The target is a bacterial flavin-nucleotide-binding protein.

Target sequence: MLTEEVLTSIEESVLCWLATVDVHGTPNVSPKEMFVAYGKGHQKTHILIANIASPNSVANIRANSAVCLSFVHVFKQKGYKLQGQARILNKDDDSFAEKHQSLYALTGDDFPFQRIIEIEVLKVNPILAPRYKLFPDTTEADQVASALDTYGVKPK

Starting binder sequence: GKSISIEVGGLEIDVTDAKDARKKALELRLEYAKGKGKISPKDVIVALALIEIAAQLLELNKDSD

Computed backbone of the complex, before any changes:
């Protein structure tokens, strides 16, 4: 089950990185852009990804459903890795139309897709810059201020 | 609304929010996958990073309104 903090992190993210493995255990990592949290009622338990130009991810998932998805906020230097099991959905699946519509809110007409990667999330772990662990009083505001200085940018 | 312009390898990209940034990142990846990319693979990686930075900087501005 995805917490509110994780859901906010998903909404703020641009890229996530999907790790898959082939039958030999050889990993592949690729960026994904069109992803949303999904679940019944008030509980989000899955990630949906519109599969666009990612044939290796599809091939690997069909051979081995184990996946890891990661995303990080570049200013907070905090993110999450989601481990789980994936499957490939197409229009022959009963739930495809509903799940497609959830992704369509992101993709619009510009990025059509015929396959959805659906990940059942089984384990959630934070990804933290070392400062959070070395200095437990570190706040997100501290990290944002540090990142803004390092990158040479500021909000207006 | 507000936007942030980035330039990589002579390509200019305007970013307005996270949803827009996701579309722009996917456009770059599709162009690269089709062999029609206007910038080098190295520059695509830099552009993806800058698009995400721009989007997240714009999110920080929303919190300051």
């Amino acid at each position: 089950m995805l917490t509110e903090e994780v859901l906010t992190s998903i909404e703020e993210s641009v890229l996530c990185w999907l790790a898959t493995v082939d039958v030999h255990g050889t990993p592949n990592v690729s960026p994904k852009e069109m992803f949303v949290a999904y679940g019944k009622g008030h509980q989000k338990t899955h990630i949906l990804i519109a599969n666009i130009a990612s044939p290796n991810s599809v091939a690997n998932i069909r051979a081995n459903s184990a996946v890891c998805l990661s995303f990080v906020h570049v200013f907070k230097q905090k993110g999450y890795k989601l481990q789980g099991q994936a499957r490939i959905l197409n229009k022959d699946d009963d739930s495809f139309a509903e799940k497609h519509q959830s992704l369509y809110a992101l993709t619009g007409d510009d990025f059509p897709f015929q396959r959805i990667i659906e990940i059942e999330v089984l384990k959630v772990n934070p990804i933290l810059a070392p400062r959070y662990k070395l200095f437990p009083d570190t706040t997100e505001a501290d990290q944002v201020a540090s990142a803004l200085d390092t990158y040479g940018v500021k909000p207006k | 609304g507000k936007s942030i312009s980035i330039e990589v390898g002579g390509l200019e990209i305007d970013v307005t929010d996270a949803k827009d940034a996701r579309k722009k990142a996917l456009e770059l990846r599709l162009e690269y996958a089709k062999g029609k990319g206007k910038i080098s693979p190295k520059d695509v990686i830099v552009a993806l990073a800058l698009i995400e930075i721009a989007a997240q900087l714009l999110e920080l501005n929303k919190d300051s309104d």

Nothing here is measured in the lab: the structures are computed, and each effect is judged by how a structure prediction model rates the interface.

The first round changes the binder's asparagine 61 to glutamine, which is predicted to be harmless. Asn61, in the second helix, rests against the target's Pro155 and Lys156 and hydrogen bonds to the Lys156 backbone. Gln61 keeps only the proline contact, so that bond seems dispensable. The starting design remains the running best.

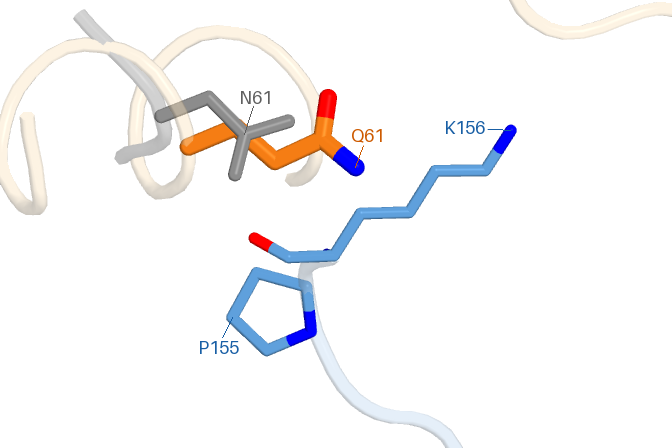
Asparagine 61 to glutamine beside the target's Pro155 and Lys156, with the old side chain gray, the new one orange and target residues blue. The close-ups each come from a single predicted structure, whose polar contacts are dashed; some don't hold up in repeat predictions, and the text doesn't count them.

Round two combines alanine 18 to valine, glutamate 59 to glutamine and asparagine 61 to glutamine. Predicted affinity increases greatly, and all three are carried forward. In the first helix, Ala18 only grazes the target's Glu11 to Val14, whereas the larger Val18 settles against Glu12 and Val14. Position 59, previously without a lasting contact, now brushes Glu12, and removing a negative charge near that glutamate may ease repulsion. Gln61 made little difference alone, which points toward the other two substitutions without separating them.

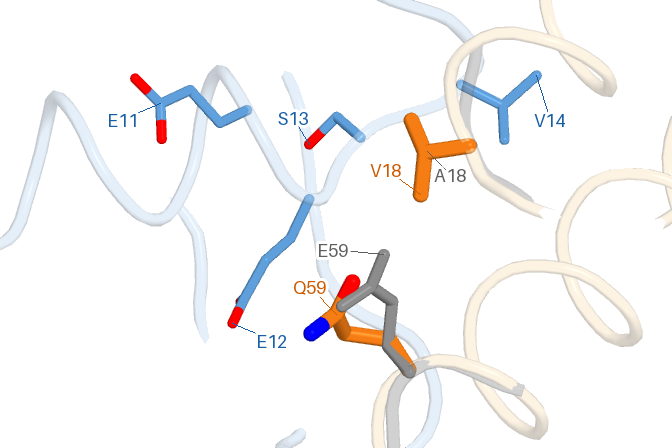
Alanine 18 to valine and glutamate 59 to glutamine, with the target's Glu11, Glu12, Ser13 and Val14.

In round three, arginine 22 to lysine leaves predicted binding about the same and is not kept. From the first helix, Arg22 hydrogen bonds to the target backbone at Ile10, Ser13 and Phe35. Lys22 bonds instead to the backbone at Ser13, Val14 and Glu33. A long, positive donor of either kind can apparently find partners in this stretch.

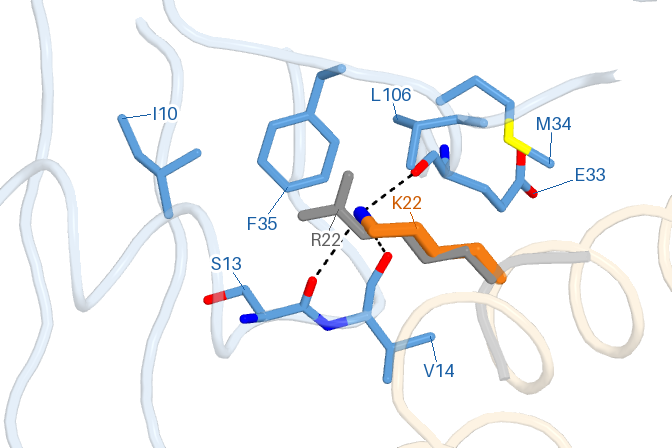
Arginine 22 to lysine among the target's Ile10, Ser13, Val14, Glu33 and Phe35.

Round four pairs isoleucine 45 to methionine with isoleucine 53 to lysine, both in the second helix. The design is predicted to bind more tightly and becomes the running best. Ile53 touches the target's Phe75, while Lys53 reaches Val74 and Tyr151 as well, plausibly because its long carbon chain can lie along nonpolar surface. Position 45 goes from no lasting contact to skimming the target's Trp17. The lysine looks the likelier contributor, but it is not tested alone.

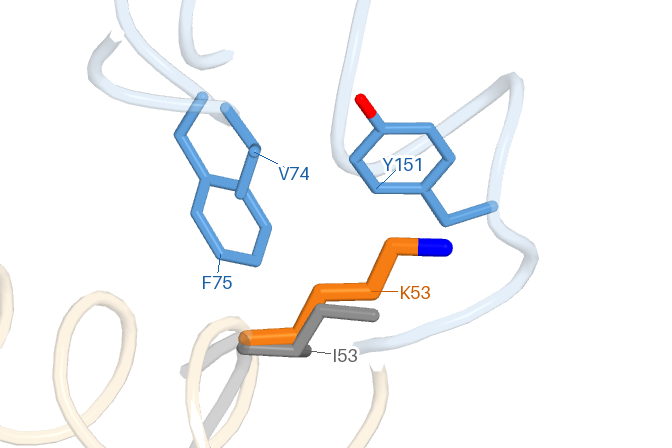
Isoleucine 53 to lysine, with the target's Val74, Phe75 and Tyr151.

With valine 18 to tyrosine and glutamine 56 to asparagine in round five, predicted binding is much weaker, and both are dropped. The binder's Gln56 lies against the target's His73 and Phe75 while hydrogen bonding to the backbone of Glu12 and Val74. Asn56, a methylene shorter, keeps the packing but loses those bonds, and the binder's Lys53 parts from Tyr151. Tyr18 gains a bond to the Glu12 backbone, so the shortened amide is the more obvious suspect, although the bulky ring could share the blame.

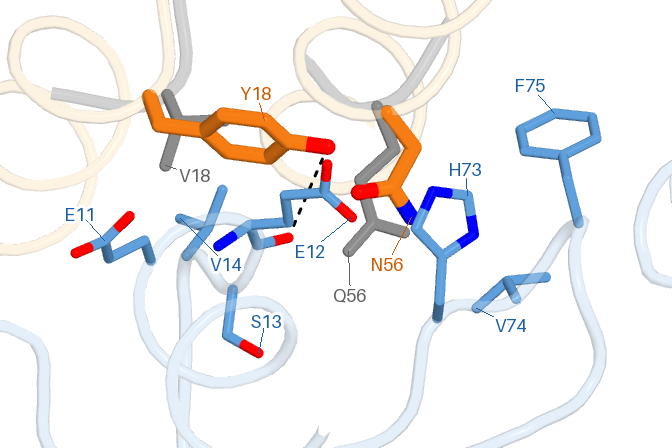
Glutamine 56 to asparagine and valine 18 to tyrosine, near the target's Glu12, Val14, His73, Val74 and Phe75.

Round six, lysine 2 to serine, has essentially no effect on predicted affinity. Neither side chain at this loop position in the binder makes a lasting contact with the target, and the running best stands.

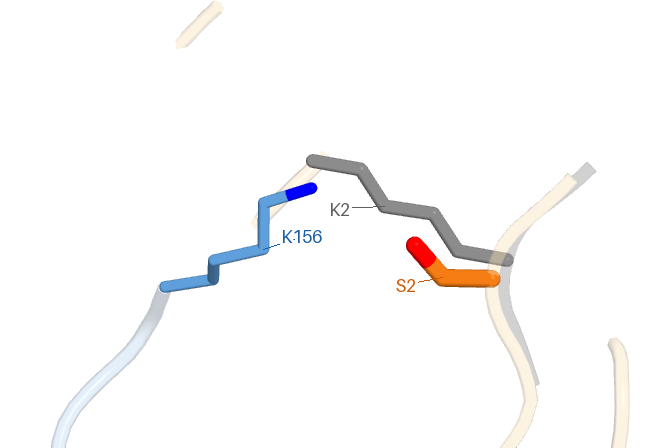
Lysine 2 to serine, with the target's Lys156.

Round seven brings leucine 30 to tyrosine, glutamine 59 to arginine and leucine 60 to methionine. Together they are predicted to be harmless, but none is kept. Tyr30 retains the leucine's contact with the target's Ile52 and gives up Phe111. Arg59 leans more fully on Glu12 without forming a salt bridge, and Met60 covers the same His73, Phe75 and Val144 as Leu60. Small gains and losses may be cancelling.

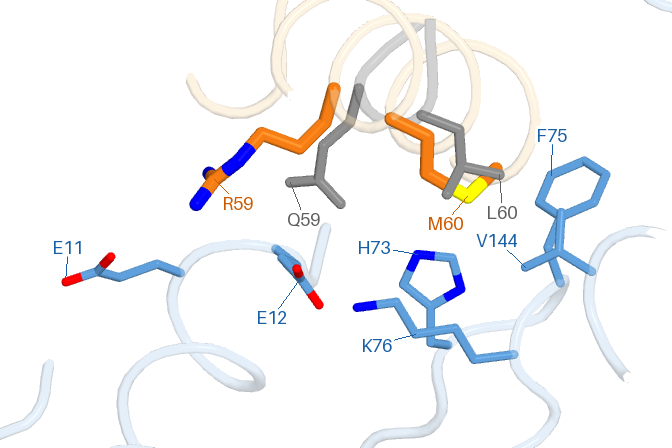
Leucine 60 to methionine and glutamine 59 to arginine, with the target's Glu12, His73, Phe75 and Val144.

Round eight tries arginine 22 to methionine with glutamine 61 to tryptophan, and predicted affinity decreases. Met22 touches the target's Val14 and Leu106 but cannot donate the arginine's hydrogen bonds. Trp61 adds packing against Lys154 and Pro155, while the binder's Lys53 loses Tyr151. Since lysine is tolerated at 22, the missing donor or charge is a reasonable explanation, though the tryptophan cannot be cleared. Both are discarded.

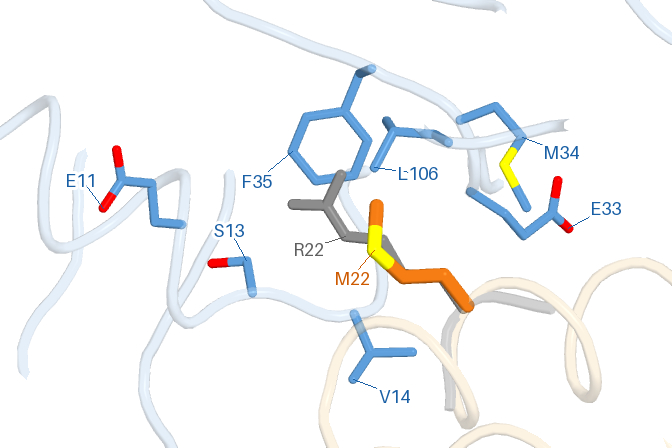
Arginine 22 to methionine, with the target's Ser13, Val14, Glu33, Phe35 and Leu106.

Glutamine 59 to leucine, in round nine, is computed to be neutral and is left behind. The leucine sits against the target's Glu12, which the glutamine only brushes. With arginine also accepted in combination, this binder position seems fairly indifferent among side chains that carry no negative charge.

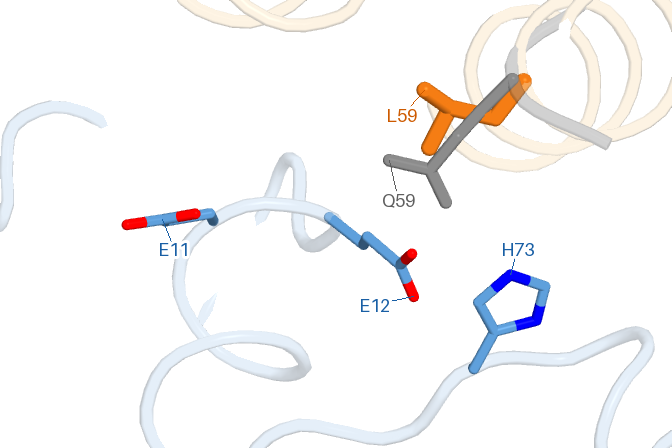
Glutamine 59 to leucine, near the target's Glu11, Glu12 and His73.

In round ten, alanine 25 to tyrosine hardly moves predicted affinity, so the alanine stays. The ring turns glancing contacts with the target's Val14, Leu15 and Glu33 into real packing. However, the binder's Arg29, a helical turn away, loses its hydrogen bonds to the backbone of the target's Ile52 and Ala53. The added surface may simply be paid for by disturbing a neighbor.

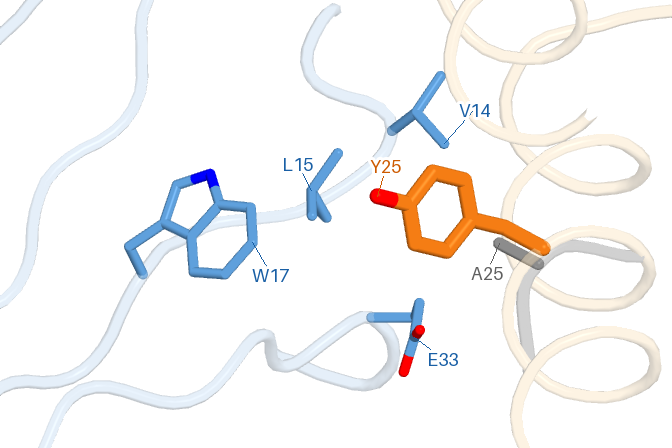
Alanine 25 to tyrosine, with the target's Val14, Leu15, Trp17 and Glu33.

Round eleven changes glutamine 56 to serine, which is predicted to be harmful and is rejected. Ser56 still touches the target's Phe75, but loses His73 and the bonds to the Glu12 and Val74 backbone. A new hydrogen bond from the binder's Gln59 to Glu12 does not compensate. Because this substitution comes alone, it ties the loss to position 56 and suggests that a polar group helps only if it can reach.

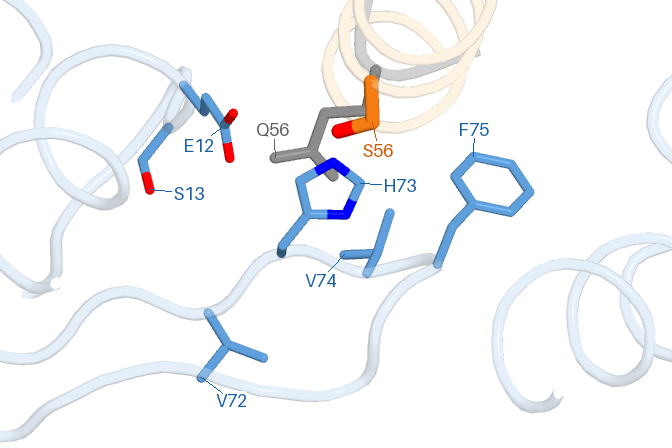
Glutamine 56 to serine, with the target's Glu12, His73, Val74 and Phe75.

Round twelve combines arginine 22 to serine, alanine 25 to phenylalanine and isoleucine 51 to leucine. The design is predicted to bind more weakly and is set aside. Ser22 bonds to the target's Val14 backbone but gives up the arginine's network with Ile10, Ser13 and Phe35. Phe25 gains packing on Leu15, Pro31 and Glu33, and Leu51 skims Val14 just as the isoleucine does. As a ring at 25 was tolerated earlier, position 22 is the likeliest cause, though it is not isolated.

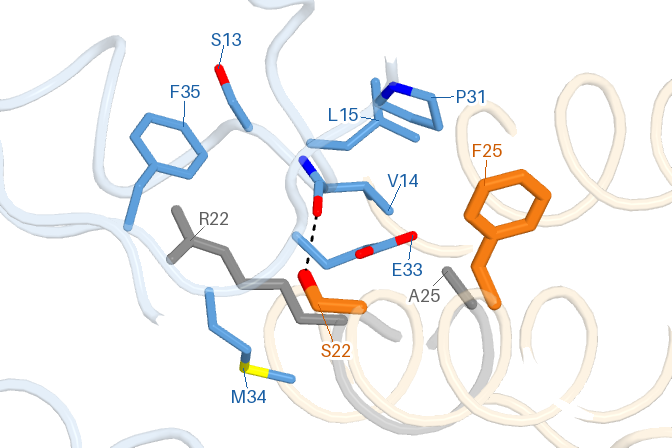
Arginine 22 to serine and alanine 25 to phenylalanine, with the target's Ser13, Val14, Leu15, Pro31, Glu33 and Phe35.

In round thirteen, glutamate 52 to glutamine, alanine 55 to isoleucine and glutamine 61 to phenylalanine are together computed to be unfavorable, and none is retained. Gln52 keeps the glutamate's bond to the target's Leu15 backbone and adds bonds at Val14 and Val72. Ile55 presses on Val14, which the alanine only grazes, and Phe61 lies against Leu148 and Pro155. These look like gains, so the contacts do not explain the result.

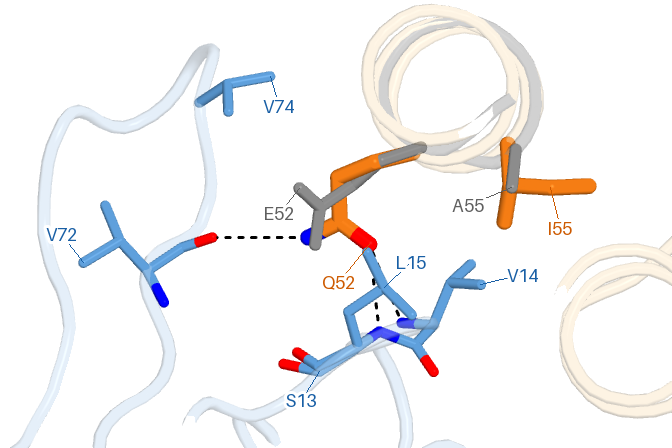
Glutamate 52 to glutamine and alanine 55 to isoleucine, with the target's Val14, Leu15, Val72 and Val74.

Predicted binding is also weaker with lysine 53 to asparagine and glutamine 56 to methionine, the pair in round fourteen, so the running best holds. The short Asn53 loses the target's Tyr151 and only just meets Val74 and Phe75. Met56 has the length to cover His73 and Phe75 but no amide to bond with the backbone. Either loss could account for the drop.

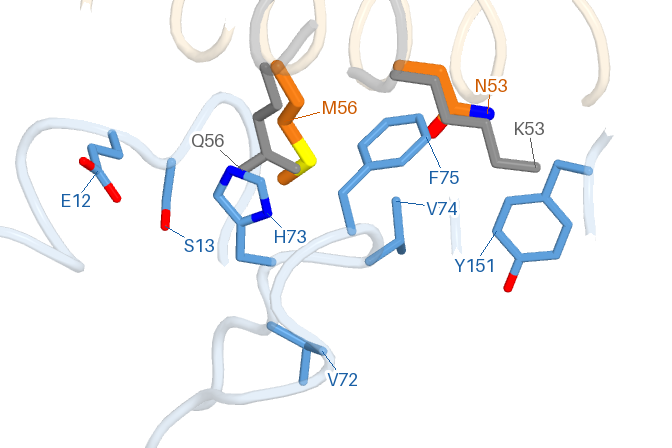
Glutamine 56 to methionine and lysine 53 to asparagine, with the target's Glu12, His73, Val74, Phe75 and Tyr151.

Round fifteen changes alanine 55 to glycine, which is predicted to be helpful and gives a new running best. Both residues only graze the target's Val14, so the visible differences lie elsewhere. The binder's Arg22 regains a bond to the Glu33 backbone, and its Glu52 trades a bond to the Leu15 backbone for packing on Leu15 and Val74. Glycine usually costs helix stability, but removing the methyl may let the helix settle better here. That would also fit the weaker prediction for the design carrying Ile55.

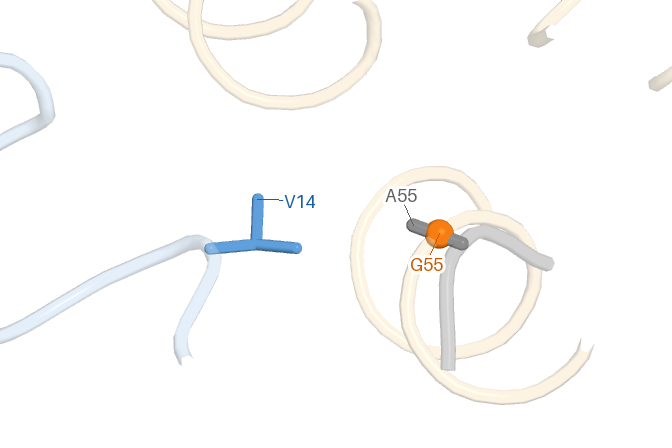
Alanine 55 to glycine beside the target's Val14.

Round sixteen makes lysine 2 to serine, serine 5 to aspartate and proline 41 to alanine. They are predicted to be harmless and are not adopted. These binder positions, in a loop, the first strand and the second helix respectively, have no lasting target contact before or after.

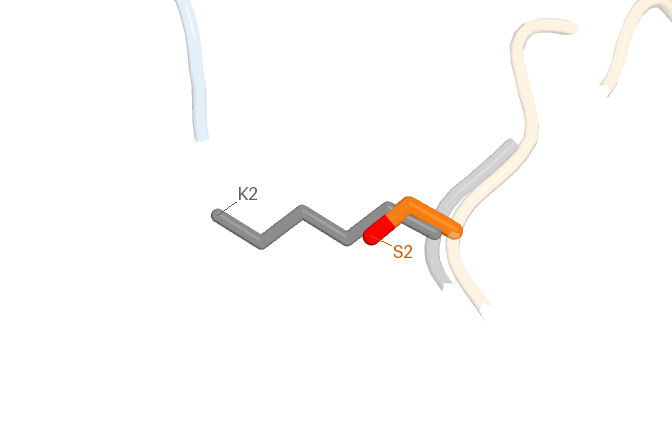
Lysine 2 to serine, with no target residue close enough to be drawn.

The best design overall is the one from round fifteen, carrying Val18, Met45, Lys53, Gly55, Gln59 and Gln61. Its interface is confidently modelled, and its predicted binding is much stronger than that of the starting design.

Final binder sequence: GKSISIEVGGLEIDVTDVKDARKKALELRLEYAKGKGKISPKDVMVALALIEKAGQLLQLQKDSD

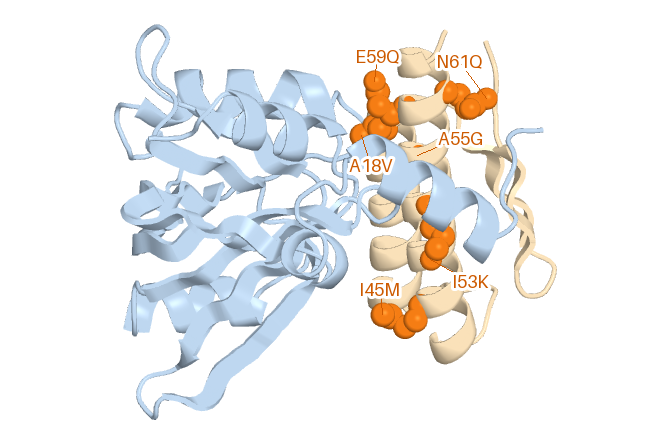
The whole final complex, with the target pale blue, the binder pale orange and side chains that differ from the start as orange spheres.

Against this target, the predictions favor long side chains that hydrogen bond to exposed backbone. Binder position 56 wants glutamine, bridging the target's Glu12 and Val74, and position 22 wants arginine or lysine, reaching the backbone around Ser13 and Glu33. Every design with a shorter or nonpolar residue at either position has weaker predicted binding, although only Ser56 is tested alone.

Around these anchors, the binder's Leu26 and Leu30 cover the target's Ile52 and Phe111, its Leu57 and Leu60 cover Phe75, and its Arg29 forms a salt bridge with Glu33. These contacts persist from the start but are largely untested. The predictions favor glycine at 55 and, with less certainty, valine at 18, a long lysine at 53 and no negative charge at 59. Extra bulk at 25, 55 or 61 brings no predicted gain in the designs tried, nor does changing the outlying positions 2, 5 and 41.